# Nanobody mutations against an actinomycete N-acetyltransferase

Target, an N-acetyltransferase from Actinomycetes: MEPSSRASGVRLLHDDDRDRYVALDGDEVVGVLYYGDEPSEEPTVRDLRSTVVAPERNGEGIGSTLVRFALDDVRRRGLMARPTCWFVRGWIQRHRVYADLLAEPSRERTQADPDDERNETL

Starting nanobody, numbered sequentially along the chain: QVQLVESGGGLVQVGGSLRLSCVVSGSIPPFDIIGWYRQAPGKRREMVADITNSGRTRYAGSVKGRFTISRDNAKKTSYLQMNNVKPEDTGVYYCRLDTLKPYWGQGTQVTVSS

Backbone model:
């Protein structure tokens, strides 16, 4: 089922051409989860790199909804996930039913900029 | 307090080249998409090219093979290299920063003369 609305009445979509999952309130983008695919790995790993939510919408569950949407899409497509984003990593720790999607850490890859993790209350 | 300043527009002869620049200032999220749009008189603003923070590019069919978008993340600058320009390329070129919400520059005029 394609979710059309979740927390705070937002609609979710996969902006595949721009490597992101997007939360919309009407025509306004209120949250984005950016990723990058690593096709040289088998299966392909989707590196979930950054979660950003409009500051005035923090605490409404938009970030959690985006992460769930992304992980459900990863599973549906037969991919694996890498939680480079700290928010995604913490979310999966709290929702272990998604742990089977985790790829082995990319060796020596640096963690995303700590600023990504300022959205803990997403 | 995000600001976009385009430069490099002007008059260019058909078949010639021109390089546009867009400097972004202010505090922006870690990931963004920088795009170039154009508007000819009496027409709608249309996408020309965009580039993600990681360097993935996309082009309108009318400019593919002639225009090249690039970015320098350290300088917070995007470039649009316009080669083999045609009269149809005449218009105001706008830089767009696409984060949670779009930000637009003021535009720079490009006029292709024969």
């Amino acid at each position: 089922m394609e979710p059309s609305s979740r927390a705070s009445g937002v609609r979710l979509l996969h902006d595949d051409d721009r490597d992101r999952y997007v939360a919309l309130d009407g025509d306004e983008v209120v949250g984005v989860l950016y990723y990058g695919d690593e096709p040289s790995e088998e299966p392909t790993v989707r590196d979930l790199r950054s979660t950003v939510v409009a500051p005035e919408r923090n605490g409404e569950g938009i970030g959690s909804t985006l992460v769930r949407f992304a992980l459900d899409d990863v599973r549906r497509r037969g991919l694996m996930a890498r939680p480079t984003c700290w928010f995604v990593r913490g979310w999966i720790q709290r929702h272990r039913v998604y742990a089977d999607l985790l790829a082995e850490p990319s060796r020596e890859r640096t963690q995303a900029d700590p600023d990504d993790e300022r959205n803990e209350t997403l | 307090q995000v600001q976009l300043v385009e430069s490099g527009g002007g008059l260019v002869q058909v078949g010639g080249s021109l390089r546009l620049s867009c400097v972004v200032s202010g505090s922006i999220p870690p990931f963004d998409i920088i795009g170039w749009y154009r508007q000819a008189p009496g027409k709608r603003r249309e996408m020309v090219a965009d580039i993600t923070n990681s360097g993935r590019t996309r082009y309108a069919g009318s400019v593919k093979g002639r225009f090249t978008i690039s970015r320098d993340n350290a300088k917070k600058t995007s470039y649009l290299q316009m080669n083999n320009v045609k009269p149809e390329d005449t218009g105001v070129y706008y830089c767009r920063l696409d984060t949670l919400k779009p930000y637009w520059g003021q535009g720079t005029q490009v006029t292709v003369s024969s």

All structures and effects on binding are computational predictions, untested by experiment.

## Phe31→Asp and Asp32→Asn

These CDR1 mutations made the nanobody far more likely to bind, by the model, and the variant became the template. The starting design had no reliable placement on the target. Now Asp31 lay against target Tyr34 and Arg49, salt-bridging the arginine and hydrogen-bonding to target Ser50, while Asn32 only grazed Tyr34. A carboxylate beside Arg49 plausibly helped, though the two mutations were not separated.

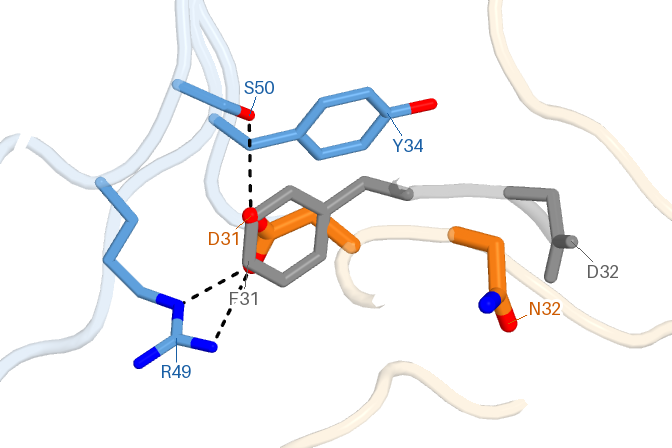
Phe31→Asp and Asp32→Asn near target Tyr34, Arg49 and Ser50, with old side chains gray, new ones orange and target residues blue. These views use one predicted model apiece and draw its polar contacts as dashes; only those that persist from model to model count as bonds in the text.

## Thr52→Trp, Ser54→Arg, Asp98→Val and Thr99→Trp

With these CDR2 and CDR3 mutations, predicted binding became far less likely. In the template, Thr52 touched target Arg18, Ser54 hydrogen-bonded to target Asp19, and Asp98 and Thr99 met target Tyr34, the latter through a backbone hydrogen bond. The variant could not be placed reliably, perhaps because the tryptophans crowded the interface.

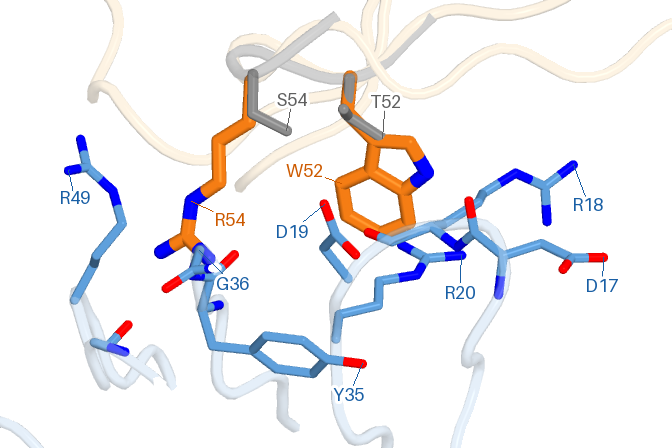
Thr52→Trp and Ser54→Arg, overlaid on the earlier pose, near target Arg18, Asp19 and Arg49.

## Asp31→Asn and Arg56→Lys

The model rated this CDR1 and CDR2 pair far less likely to bind. Neutral Asn31 kept contact with target Tyr34 but lost Arg49 and Ser50. Lys56 retained the arginine's bonds to target Asp19 and the Asp16 backbone, but lost Asp17. Binder Thr99 also lost its hydrogen bond to Tyr34, and a new salt bridge from binder Asp98 to target Arg20 evidently did not compensate.

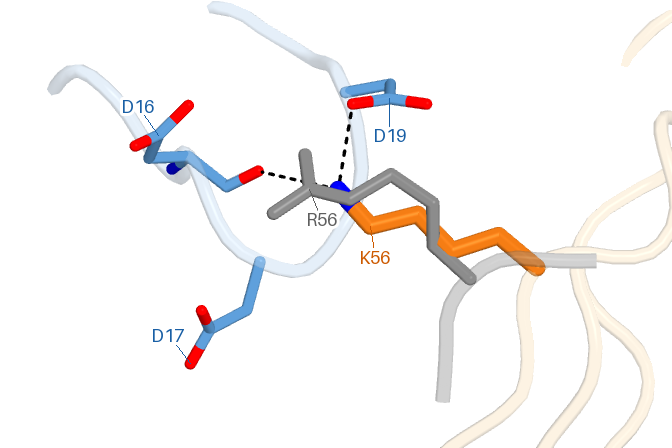
Arg56→Lys beside target Asp16, Asp17 and Asp19.

## Asp31→Gly and Leu100→Ile

Shrinking position 31 and reshaping position 100 left the variant far less likely to bind in the model. Gly31 had no side chain to bond with target Arg49 or Ser50. In CDR3, Leu100 had covered a hydrophobic patch of target Val29, Val30, Gly31, Val32, Val52 and Ala54. Ile100 reached Val53 but left Val29, Val30 and Val32, so either mutation could have hurt.

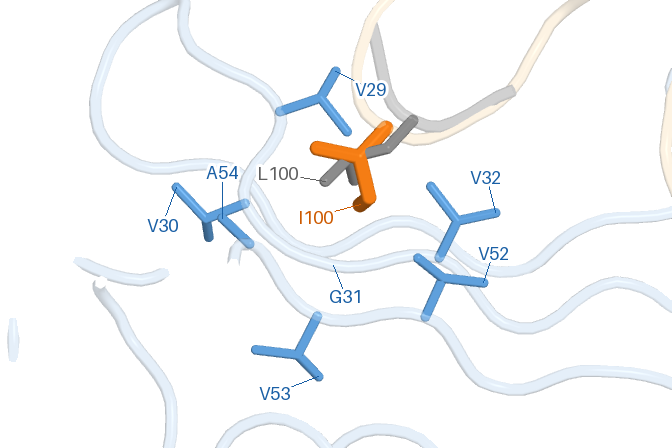
Leu100→Ile among target Val29 to Val32 and Val52 to Ala54.

## Asp31→Trp and Arg58→Gln

This variant was less likely to bind, by the model. Trp31 rested against target Tyr34, Arg49 and Ser50 without the aspartate's polar bonds. In CDR2, Gln58 removed a positive charge near target Arg18 and hydrogen-bonded to the target's Asp17 backbone, but binder Arg56 lost its salt bridge to Asp17. The lost charge pairs probably outweighed the gains.

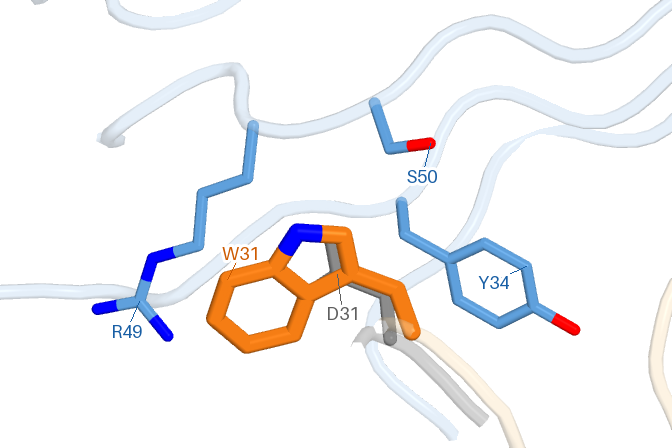
Asp31→Trp beside target Tyr34, Arg49 and Ser50.

## Ile33→Leu, Asp50→Ser, Ser54→Asp and Leu100→Tyr

Mutating all three loops this way made modeled binding far less likely, and no dependable pose emerged. Binder Ile33 had touched target Arg18, Arg20 and Tyr34, and binder Asp50 had salt-bridged Arg18. Losing that bridge or forcing tyrosine into the valine patch might explain the result, but no mutation could be singled out.

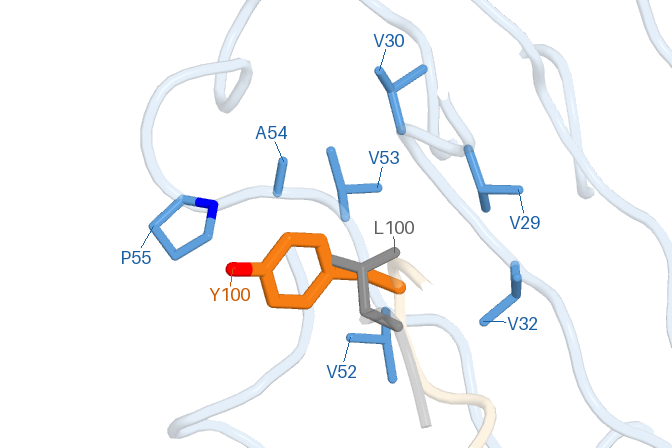
Leu100→Tyr near target Val29, Val30, Val32 and Val52 to Pro55.

## Asp31→Thr, Thr52→Tyr, Arg56→Leu and Arg58→Tyr

After these CDR1 and CDR2 mutations, the model judged binding far less likely and could not settle on a pose. They removed the charges that had paired binder Asp31 with target Arg49 and binder Arg56 with target Asp17 and Asp19, a plausible cause.

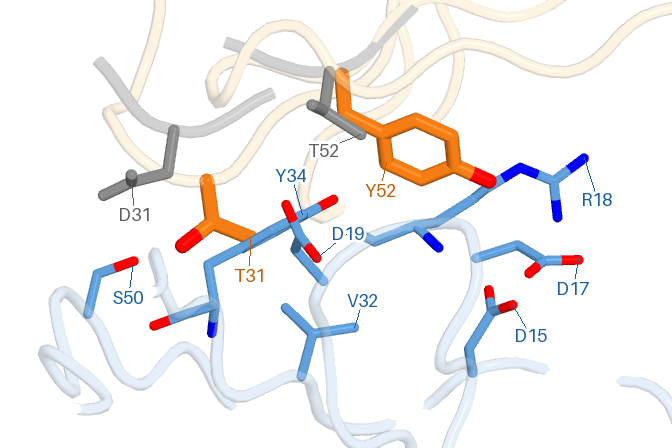
Asp31→Thr and Thr52→Tyr, overlaid on the earlier pose, near target Arg18, Asp19, Tyr34 and Ser50.

## Arg56→Tyr and Arg58→His

Replacing both CDR2 arginines with aromatic residues gave a variant predicted to be far less likely to bind. Its placement was uncertain. Both arginines had faced the target's acidic loop around Asp17, which suggests that this loop needed a positive partner.

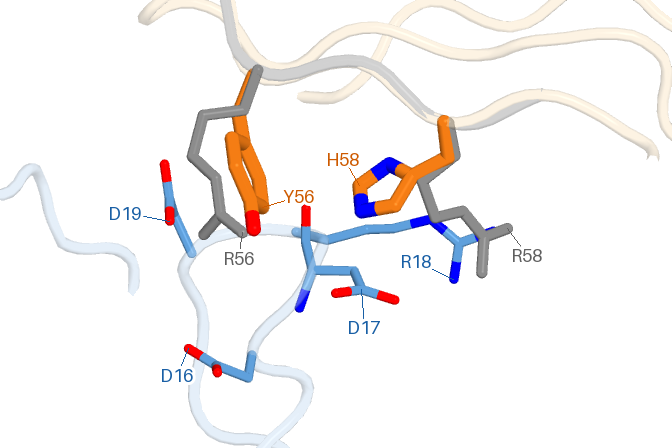
Arg56→Tyr and Arg58→His, overlaid on the earlier pose, beside target Asp16 to Asp19.

## Arg56→Lys and Asp98→Glu

These charge-preserving mutations made binding more likely, by the model, and were carried into the template. Lys56 still bonded to target Asp19 and the Asp16 backbone, and touched Asp17 without the arginine's salt bridge. Asp98 had merely brushed target Tyr34, whereas the longer Glu98 salt-bridged target Arg20, the likelier source of the gain. Since lysine was tolerated here, Asp31→Asn probably drove the earlier loss with Arg56→Lys.

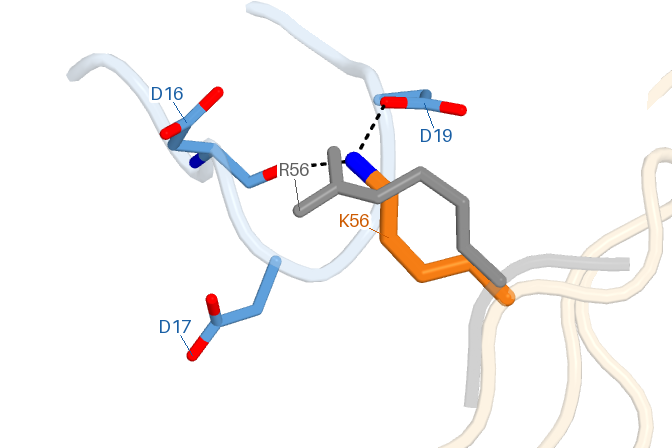
Arg56→Lys beside target Asp16, Asp17 and Asp19.

## Thr52→Val and Leu100→Val

Valine at both positions left the predicted chance of binding about the same, and the template was kept. Binder Val52 touched target Arg18 as the similarly shaped threonine had, suggesting that the hydroxyl was dispensable. Val100 preserved leucine's contacts with the hydrophobic patch.

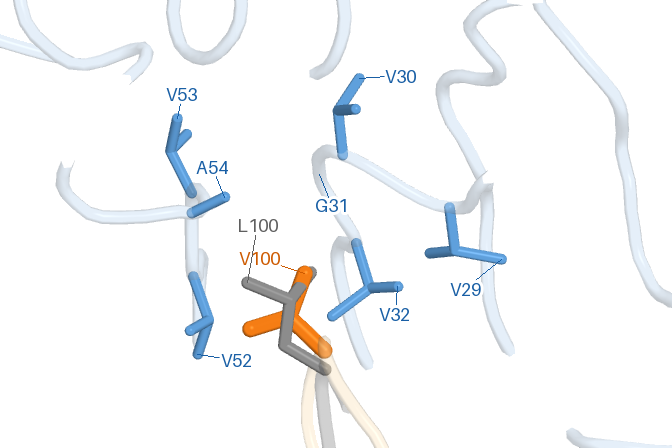
Leu100→Val among target Val29 to Val32 and Val52 to Ala54.

## Asp31→Ile and Ser54→Leu

The model found this hydrophobic pair less likely to bind. Ile31 stayed against target Tyr34 and Arg49 but could not hydrogen-bond to Ser50. Leu54 exchanged serine's faint contact with target Asp19 for contact with Arg49, and binder Leu100 shifted from target Val29 toward Val53. Surrounding the charged Arg49 with nonpolar groups may have been costly.

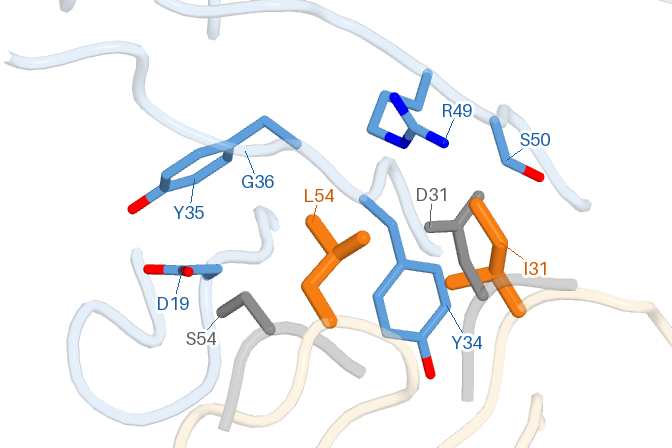
Asp31→Ile and Ser54→Leu near target Asp19, Tyr34, Arg49 and Ser50.

## Ile33→Asp, Thr52→Asp, Glu98→Tyr and Thr99→Arg

Binding became far less likely in the model with these mutations, and the pose was no longer trustworthy. Tyr98 could not reproduce glutamate's salt bridge to target Arg20. Aspartates at 33 and 52 might have suited target Arg18, but burying charges in place of close-fitting neutral residues can be expensive.

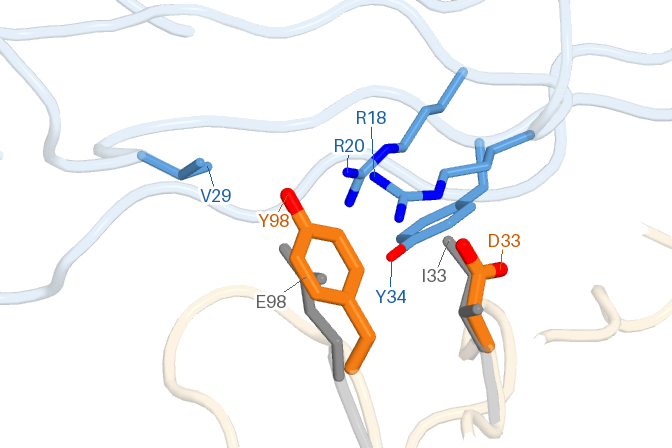
Ile33→Asp and Glu98→Tyr, overlaid on the earlier pose, near target Arg18, Arg20, Val29 and Tyr34.

## Asp31→Trp, Asn32→Leu, Lys56→Asn and Glu98→Leu

This combination was far less likely to bind, by the model, and had no stable placement. It removed the binder's charged partners for target Asp19 and Arg20 along with the hydrogen bond to target Ser50, so several losses probably added up.

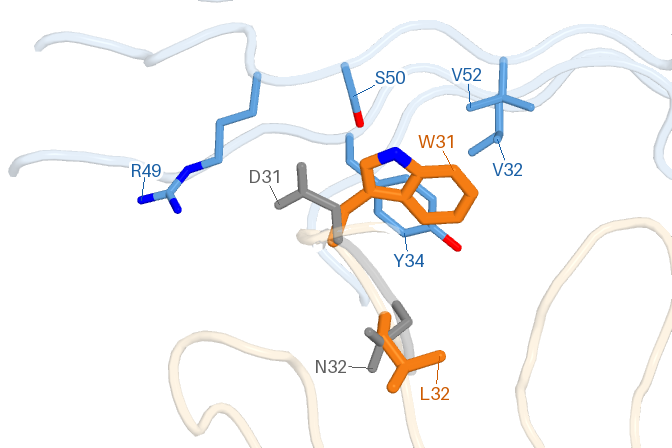
Asp31→Trp and Asn32→Leu, overlaid on the earlier pose, near target Tyr34, Arg49 and Ser50.

## Asn32→Leu and Ile33→Trp

These neighboring CDR1 mutations made predicted binding far less likely and left the pose unresolved. Asn32 had hardly contacted the target, while Ile33 fitted among target Arg18, Arg20 and Tyr34. Tryptophan may have been too large there, although Leu32 could also have altered the loop.

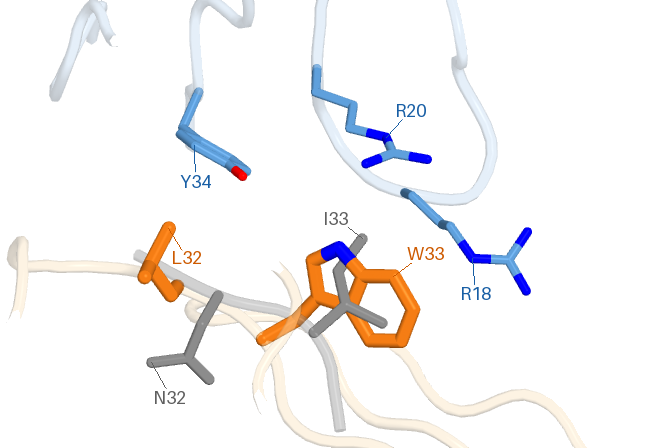
Ile33→Trp and Asn32→Leu beside target Arg18, Arg20 and Tyr34.

## Asp50→Trp and Thr99→Met

With larger side chains at both sites, the nanobody was modeled as less likely to bind. Trp50 leaned on target Asp17 and Arg18 but gave up the salt bridge to Arg18, while binder Arg58 gained one to Asp17. Met99 kept the backbone hydrogen bond to target Tyr34, making position 50 the likelier cause.

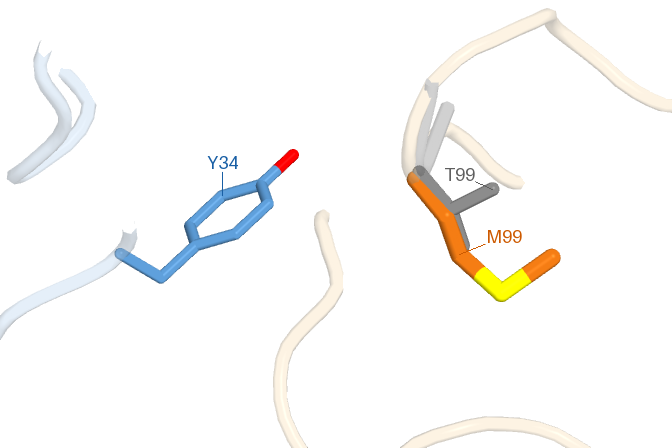
Thr99→Met beside target Tyr34.

## Ile28→Val, Asn53→Thr, Ser54→Asp and Thr99→Val

Together these mutations made the variant more likely to bind, by the model, and it became the template. Positions 28 and 53 made no consistent target contact before or after. Asp54 turned a faint contact with target Asp19 into a salt bridge with Arg49. Val99 kept the backbone bond to target Tyr34 and added nonpolar contact with target Val52. Either gain could have helped, despite binder Asp31 losing its hydrogen bond to target Ser50.

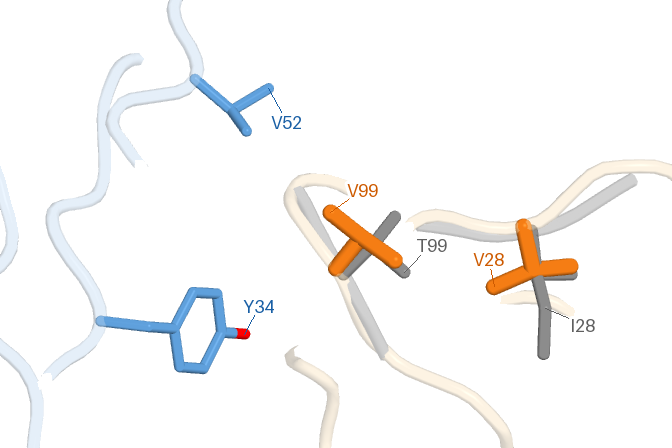
Thr99→Val and Ile28→Val, shown with target Tyr34 and Val52.

## Asp54→Gln and Arg58→Leu

Neutralizing these CDR2 positions made binding neither more nor less likely in the model, so the template stayed. Gln54 touched target Arg49 without a salt bridge. Leu58 kept contact with target Asp17 and removed the like charge near Arg18. The effects may have canceled, or neither charge mattered much.

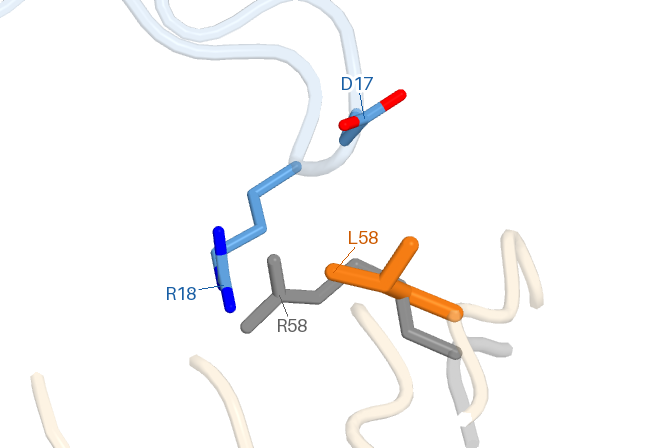
Arg58→Leu beside target Asp17 and Arg18.

## Val28→Ile, Asp31→Phe, Asp54→Ser and Thr57→Ala

Three reversions and an alanine at 57 gave a variant less likely to bind, by the model. Positions 28 and 57 stayed clear of the target. Phe31 contacted target Tyr34, Arg49 and Ser50, but neither it nor Ser54 could salt-bridge Arg49, which probably mattered. Binder Leu100 also slid from target Val29 and Val30 toward Val32.

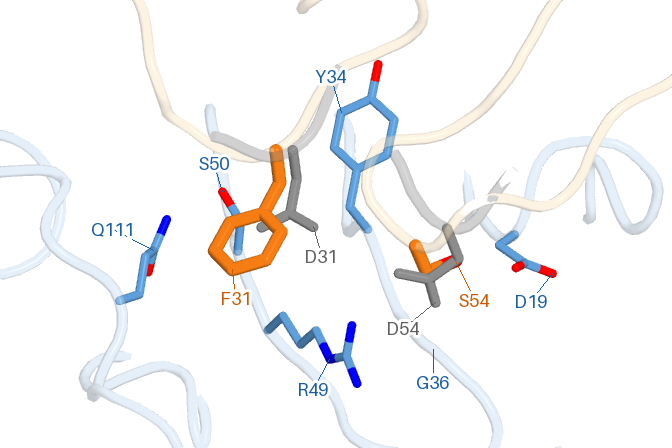
Asp31→Phe and Asp54→Ser near target Asp19, Tyr34, Arg49 and Ser50.

## Asp31→Phe and Thr52→Ile

Predicted binding was less likely with this pair. Phe31 gave up the salt bridge to target Arg49, while Ile52 kept contact with target Arg18 and added Asp19. Binder Glu98 lost a backbone hydrogen bond to target Tyr34, and Leu100 moved from target Val30 toward Val32. Asp54 apparently could not cover for Asp31, though Ile52 may have contributed.

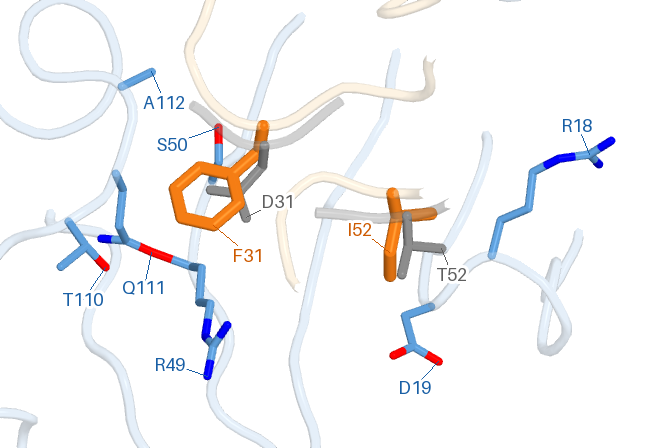
Asp31→Phe and Thr52→Ile near target Arg18, Asp19, Arg49 and Ser50.

## The final design and the target's preferences

The best design was the last template, which combined Ile28→Val, Phe31→Asp, Asp32→Asn, Asn53→Thr, Ser54→Asp, Arg56→Lys, Asp98→Glu and Thr99→Val. The model placed it confidently and rated it far more likely to bind than the start.

Final sequence: QVQLVESGGGLVQVGGSLRLSCVVSGSVPPDNIIGWYRQAPGKRREMVADITTDGKTRYAGSVKGRFTISRDNAKKTSYLQMNNVKPEDTGVYYCRLEVLKPYWGQGTQVTVSS

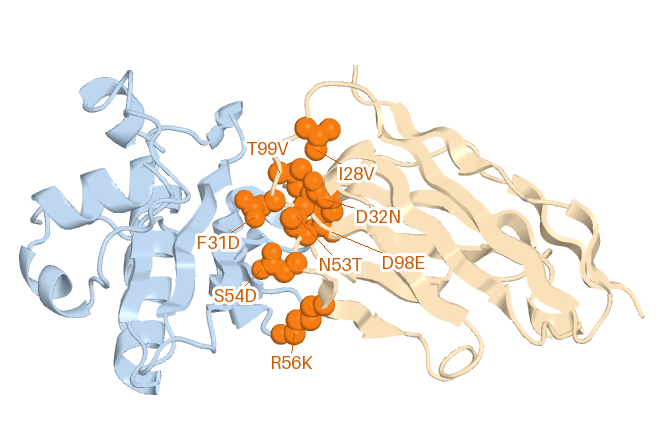
The final complex, with the target pale blue, the binder pale orange and side chains that differ from the start as orange spheres.

The predictions favored acidic partners for the target's arginines: binder Asp31 for Arg49, Asp50 for Arg18 and Glu98 for Arg20. Asp31 had the most consistent support, since every variant replacing it fared worse, though always alongside other mutations. Binder Asp54 also paired with Arg49 but seemed replaceable. The target's acidic loop favored a positive residue at binder position 56, while the charge at 58 appeared optional.

Elsewhere, the model favored compact side chains: binder Ile33 against target Arg18 and Tyr34, threonine or valine at 52, and leucine or valine at 100 on the target's valine patch. Binder Val99 touched target Val52, and positions 98 and 99 held target Tyr34 through backbone hydrogen bonds. The predictions argued against removing the charges at 31, 50, 56 and 98, and against bulky aromatics at 31, 33, 50, 52, 99 and 100, although each was tried only in combination.